Variants of an antibody Fv against an ANR family transcriptional regulator

The starting design is an antibody Fv that sits across a loop of its target, an ANR family transcriptional regulator, and the neighbouring helices. All structures and binding outcomes here are computed, and none has been checked by experiment.

Target: MFRDLTMSKAQRSSQALHTAARLAEHRKKWYSAAELYEAAASLWPGKGISLMRRAEQCRSLVVDACDEMDFED

Starting design: VH: QVQLVQSGAEVKKPGSSVKVSCKASGYTFTSHNIHWVRQAPGQGLEWMGIIEPKDGATYYNQRFKGRVTITADESTSTAYMELSSLRSEDTAVYYCARIPDADIYEDYWGQGTLVTVSS VL: DIVMTQTPLSLSVTPGQPASISCRSSQSLLIGGIVTFFHWYLQKPGQSPQLLIYKVSNRASGVPDRFSGSGSGTDFTLKISRVEAEDVGVYYCMQLLHVKATFGQGTKLEIK

Modelled complex:
Amino acid sequence: MFRDLTMSKAQRSSQALHTAARLAEHRKKWYSAAELYEAAASLWPGKGISLMRRAEQCRSLVVDACDEMDFED
Amino acid sequence: QVQLVQSGAEVKKPGSSVKVSCKASGYTFTSHNIHWVRQAPGQGLEWMGIIEPKDGATYYNQRFKGRVTITADESTSTAYMELSSLRSEDTAVYYCARIPDADIYEDYWGQGTLVTVSS
Amino acid sequence: DIVMTQTPLSLSVTPGQPASISCRSSQSLLIGGIVTFFHWYLQKPGQSPQLLIYKVSNRASGVPDRFSGSGSGTDFTLKISRVEAEDVGVYYCMQLLHVKATFGQGTKLEIK
């Protein structure tokens, strides 16, 4: 927090992307969730280890180029 | 004053394992991540992985996945890197380091640990 | 993985003359239009690496003002306005995207 006495723009953006990633993951949008977790980790690398692990897990669950939602098209 | 002090040089046979220690002092050990980086003789720097000492979370360079294990012991403020199935190509100086990120503006490197793998 | 490519790999400079080292990443390091975790290190003979420039253009504590960094996206430059004998060593660029770090190949700076 510091001069740092408030969270930086990058840190705030990281938190917002993490929230979006959790929502996408809950909805089983694995590709989108993975990209959101990776973006969140990139904006706050010192806190990003778990975010990258989640992204990798989500990528392993991608069943094809068309997510579960795309099958209904 | 922040210091990272590493264990001494080691000579190993191919196929064995090595475990290098990195003792931290001068700061709260669990407040900063520790990176491991190696440098083969005459070569550049190669990142091996990272640990968050607070909860033991790790992330590894996939070139080493399966052979490297990074751990931390909060009670002794010490991080460890273990490399298994050693080959002659693993001969290198191994460093631990605190590297700048979003909320850290200074870095600190250990003195390096030479690991020599020879038959 | 992100590849960091330095040029030149070797540089021989007369004392007092300027030097310039370039580093190119295989993909943009600018995150969300906000921040770039890109650093320059110097490794003097027989020593551990030491930070020179963090987040593209910020000099680390104790680094002389003859060192400067610039760039964005994929192209980054380290400049030394007047090279001194104490500047000899190997210069590395480094990025920290997606928690993963990668280093450039290094640029060896020598005094001519």

HC and LC mark the binder's heavy and light chains, each numbered sequentially rather than by an antibody scheme. LC F37, L96 and V99 surround target P45, while HC N33 and D101 hydrogen-bond to the backbone of target G46. CDR-H2 meets target I49, M52, R53 and E56, and CDR-L1 reaches target K9, A10, S42 and L43. The best design so far serves as the reference for each mutant.

The first mutant is LC L96F+H98Y. The leucine rests on target P45, and the histidine contacts target E38 and M52 and hydrogen-bonds to S42. Grafting the pair onto the reference leaves its predicted grip about the same. Phenylalanine still covers P45, and tyrosine keeps the histidine's partners without the hydrogen bonds, so added packing may offset their loss. Neither replacement is kept.

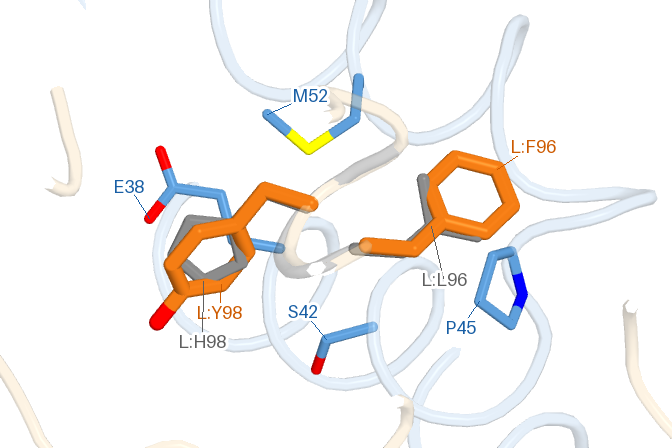
LC L96F+H98Y beside target E38, S42, P45 and M52, with old side chains gray, new ones orange and target residues blue. Here and below, any dashes link polar atoms that lie close in one sampled model; some don't hold up in repeat predictions, and the text doesn't count them.

HC D101Y replaces an aspartate that lies against target G46 and bonds to its backbone. Modelled binding moves neither up nor down, and the reference stands. The pose shifts, placing tyrosine on target P45 and HC E52 against target G46, K47 and G48. These contacts may compensate for those lost, including the bond from HC N33.

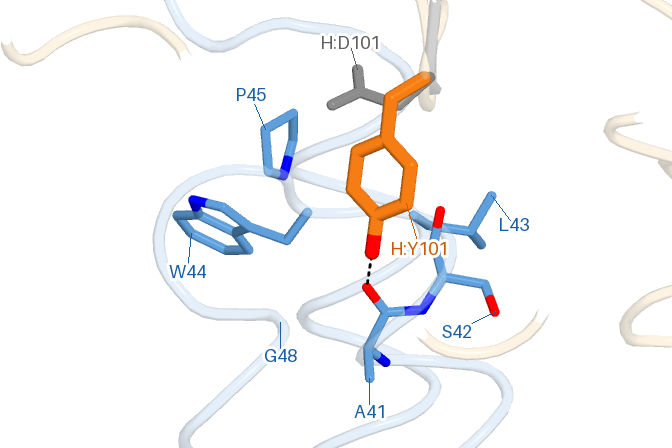
HC D101Y near target W44, P45 and G48, with the two binders overlaid.

HC N33Y+Y105D changes the asparagine bonded to target G46 and a tyrosine with no stable target contact. The computed binding call is no change. The mutant cannot be placed reliably on the target, however, so the tie has no structural explanation. The pair is not carried forward.

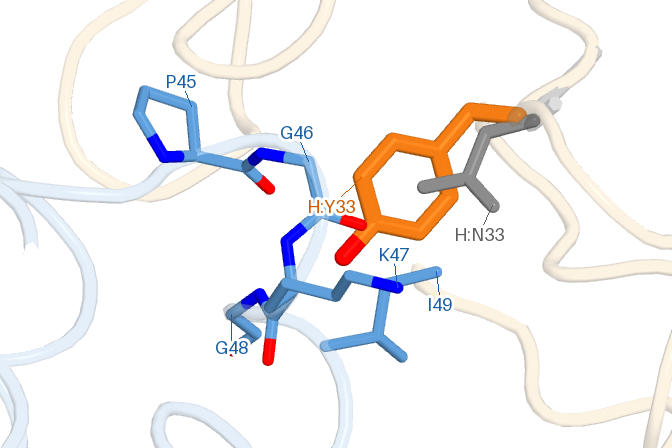
HC N33Y overlaid on the reference pose near target P45 through I49.

HC E52I alters a CDR-H2 glutamate that only grazes target I49. In this mutant, the predicted interaction is weakened, and glutamate is retained. The pose is uncertain and the cause unclear, but a hydrophobic side chain near target I49 is not automatically helpful.

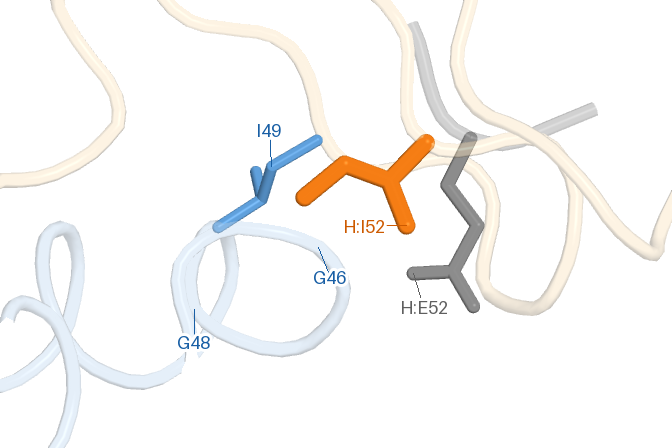
HC E52I overlaid on the reference pose near target G46, G48 and I49.

HC N33D exchanges the amide bonded to target G46 for a carboxylate. This replacement loosens the modelled grip and is dropped. No dependable pose emerges. Since the tyrosine-bearing double mutant held level, an added negative charge near the target backbone may matter more than the loss of asparagine.

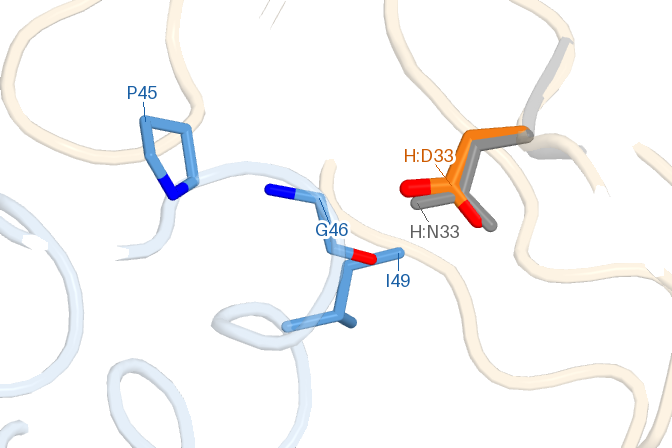
HC N33D overlaid on the reference pose near target P45, G46 and I49.

LC H98G removes the CDR-L3 side chain that touches target E38 and M52 and bonds to S42. Per the model, binding moves upward, and this mutant becomes the reference. Glycine keeps the backbone hydrogen bond to S42. HC D101 gains contact with target P45, while HC A102 leaves target Q11 and LC V35 eases off target A10. Glycine's small size or backbone freedom probably lets the loop settle better than histidine or tyrosine allows.

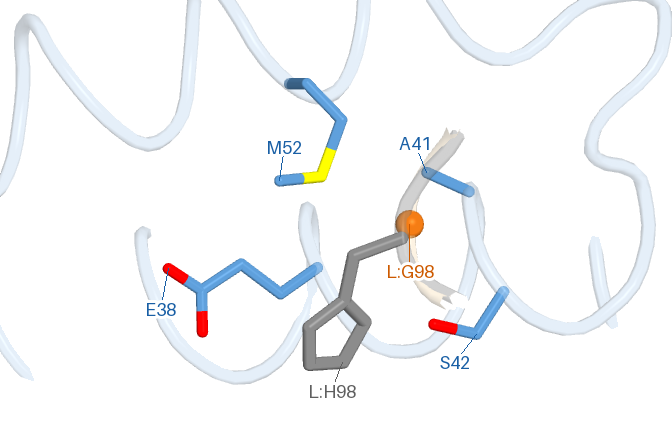
LC H98G beside target E38, A41, S42 and M52.

HC A102E lengthens a CDR-H3 residue that now just brushes target W44 and P45. The predicted result is a gain in binding, and the replacement joins the reference. Glutamate lies against target G46. Its reach may help, as may its charge near target K47, although no salt bridge appears.

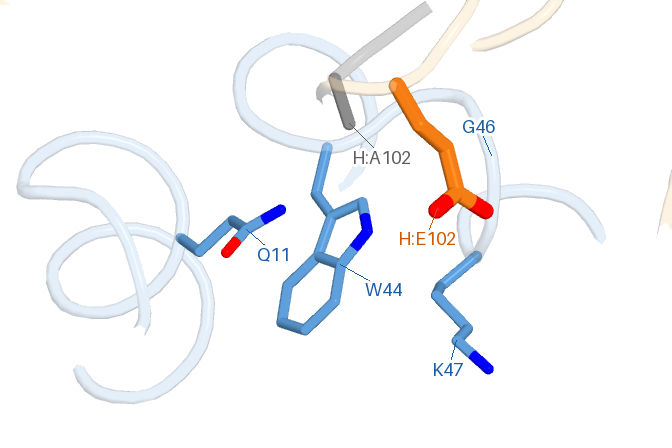
HC A102E beside target Q11, W44, G46 and K47.

HC I51F+D103S changes two residues with marginal contacts, the isoleucine to target I49 and the aspartate to target S8 and Q11. The modelled interaction is greatly weakened, and both are discarded. The complex has no reliable pose. Phenylalanine could distort CDR-H2, or serine could remove a useful charge near target R3, but the effects cannot be separated.

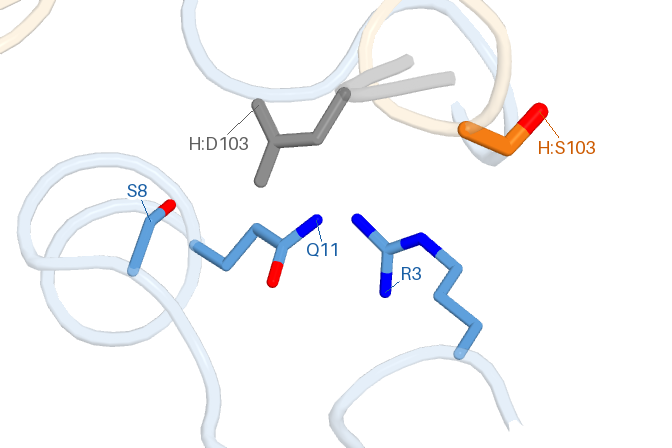
HC D103S overlaid on the reference pose near target R3, S8 and Q11.

LC V35P+F37I alters CDR-L1, where valine lies by target A10 and L43 and phenylalanine covers target P45. Adding the pair improves the predicted grip, and both are carried forward. Proline only skims L43, and isoleucine stays on P45. LC T36 now meets target S42 and HC E102 reaches target A10, while HC D101 rearranges its bond to target G46 and LC V99 leaves target I49. A reshaped loop plausibly seats its neighbours better, though neither replacement can be credited alone.

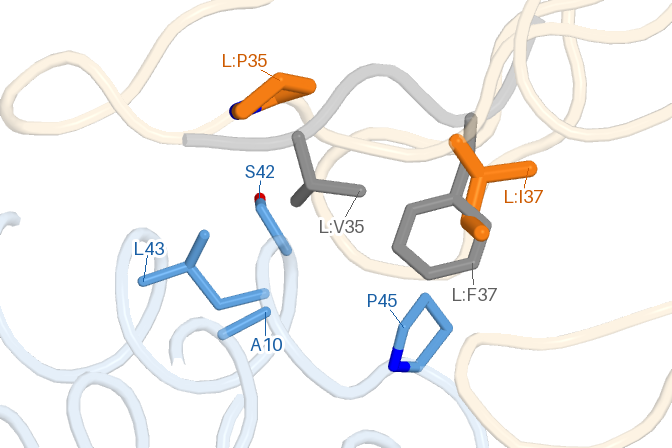
LC V35P+F37I beside target A10, S42, L43 and P45.

HC I51V shortens the isoleucine at the edge of target I49. Computed binding stays about level, and the reference is unchanged. Valine makes the same faint contact, suggesting that the missing carbon contributes little.

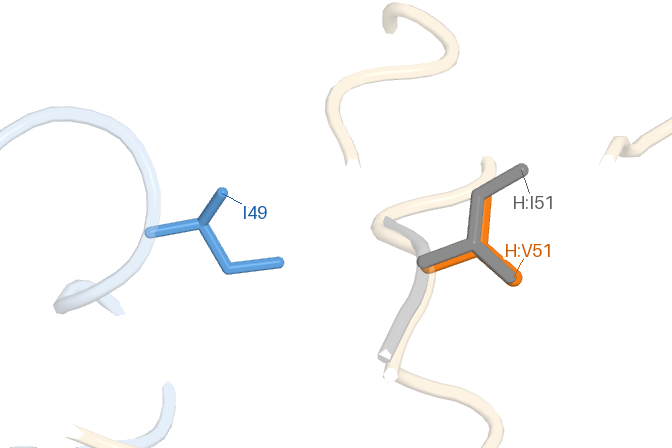
HC I51V beside target I49.

LC T36I replaces the threonine resting against target S42. The model calls a large loss of binding, so threonine stays. Isoleucine hardly reaches S42 and the pose shifts. Despite new packing elsewhere, HC N33 and D101 lose their hydrogen bonds to target G46, and HC E102 loses one to target S8. The smaller, polar threonine may be needed to seat CDR-L1.

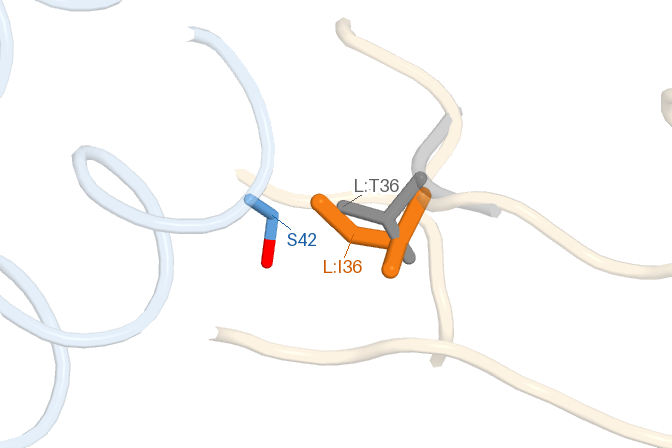
LC T36I near target S42, with the two binders overlaid.

HC I50Y + LC G98V enlarges both the isoleucine on target I49 and the glycine whose backbone bonds to target S42. In this mutant, the predicted interaction is much weaker, and the pair is rejected. Its contacts cannot be assigned with confidence. Crowding at LC 98 would fit the earlier benefit of glycine, but the tyrosine may also interfere.

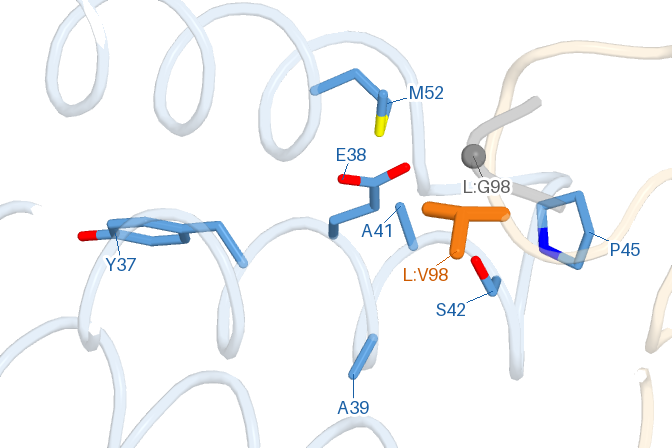
LC G98V overlaid on the reference pose near target E38, A41, S42 and M52.

HC E102K reverses the charge of the glutamate, which now bonds to target S8 and contacts A10 and Q11. Placing it on the reference loosens the predicted grip, and it is not adopted. Lysine lies on target G46 instead. Glutamate helped even when it touched G46, so charge probably matters beyond length, perhaps because target R3, K9 and K47 make this region basic.

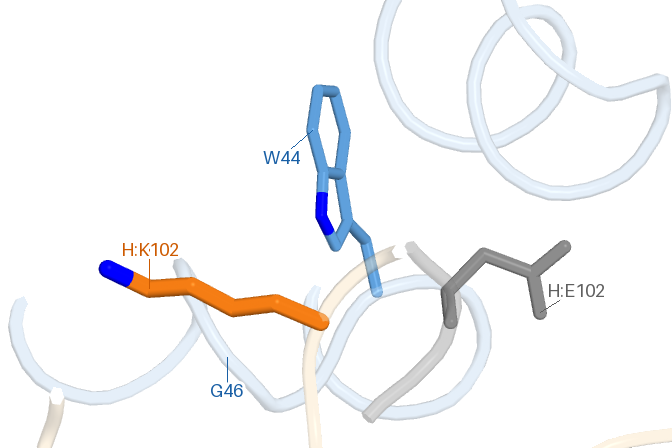
HC E102K near target W44 and G46, with the two binders overlaid.

HC T58K + LC G98L changes two residues that hydrogen-bond through their backbones, to target R53 and S42 respectively. Modelled binding moves sharply downward, and the reference holds. With no trustworthy pose, the reasons are tentative: leucine may crowd the helix around S42, and lysine may repel R53.

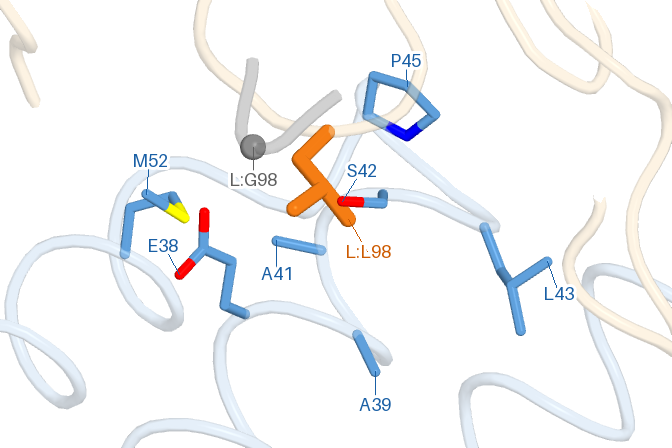
LC G98L overlaid on the reference pose near target E38, S42, P45 and M52.

HC I99L + LC G98H alters an isoleucine without consistent target contact and restores histidine in place of the glycine bonded to target S42. The predicted binding call is a large loss, and neither is kept. The pose is unresolved. Histidine probably undoes the benefit of glycine, but the leucine may add to the drop by disturbing CDR-H3.

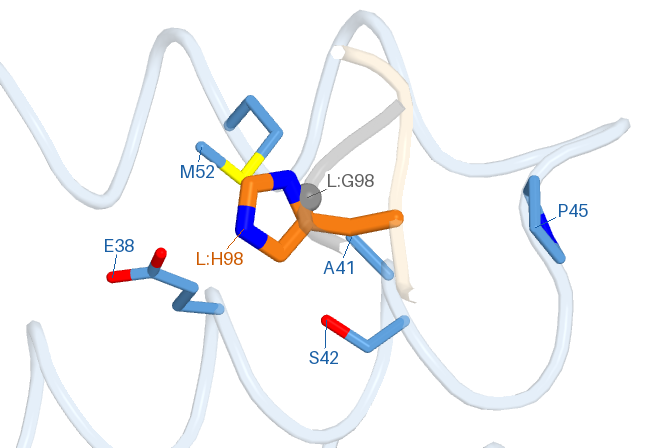
LC G98H overlaid on the reference pose near target E38, A41, S42 and M52.

The best design overall is HC A102E + LC V35P+F37I+H98G. Its predicted binding is far better than that of the starting design, and its interface is modelled with confidence.

Final design: VH: QVQLVQSGAEVKKPGSSVKVSCKASGYTFTSHNIHWVRQAPGQGLEWMGIIEPKDGATYYNQRFKGRVTITADESTSTAYMELSSLRSEDTAVYYCARIPDEDIYEDYWGQGTLVTVSS VL: DIVMTQTPLSLSVTPGQPASISCRSSQSLLIGGIPTIFHWYLQKPGQSPQLLIYKVSNRASGVPDRFSGSGSGTDFTLKISRVEAEDVGVYYCMQLLGVKATFGQGTKLEIK

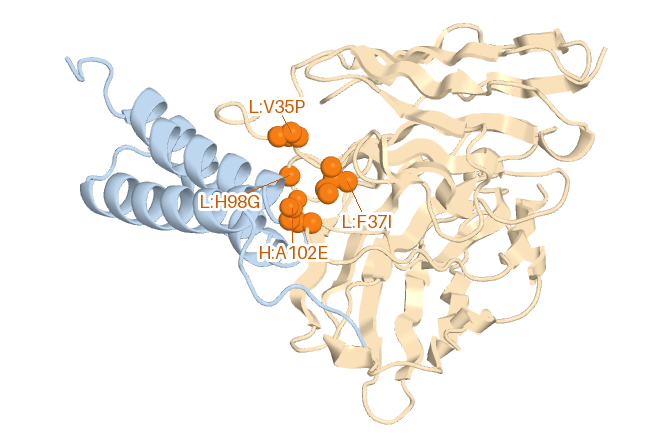
The final complex, with the target pale blue, the binder pale orange and side chains that differ from the start as orange spheres.

The predictions favor a hydrophobic cup around target P45, formed by LC I37, L96 and V99, with polar HC N33 and D101 facing the backbone of target G46. Near target S42 they favor glycine at LC 98 and threonine at LC 36, with LC P35 and I37 supported only as a pair. On one flank, LC I31 and I34 cover target L43, while acidic HC E102 bonds to target S8 and HC D103 forms a salt bridge with target R3. On the other, HC I50 packs against target I49, the HC T58 backbone bonds to target R53, and HC Y59 engages target M52 and E56.

The predictions argue against lysine at HC 102, aspartate at HC 33, and isoleucine at HC 52 or LC 36. Bulky side chains at LC 98 also appear unfavorable, although valine and leucine were tested only alongside other replacements, and HC I51F+D103S is disfavored as a pair. Overall, close loop fit and suitable charge are expected to serve this target better than added bulk.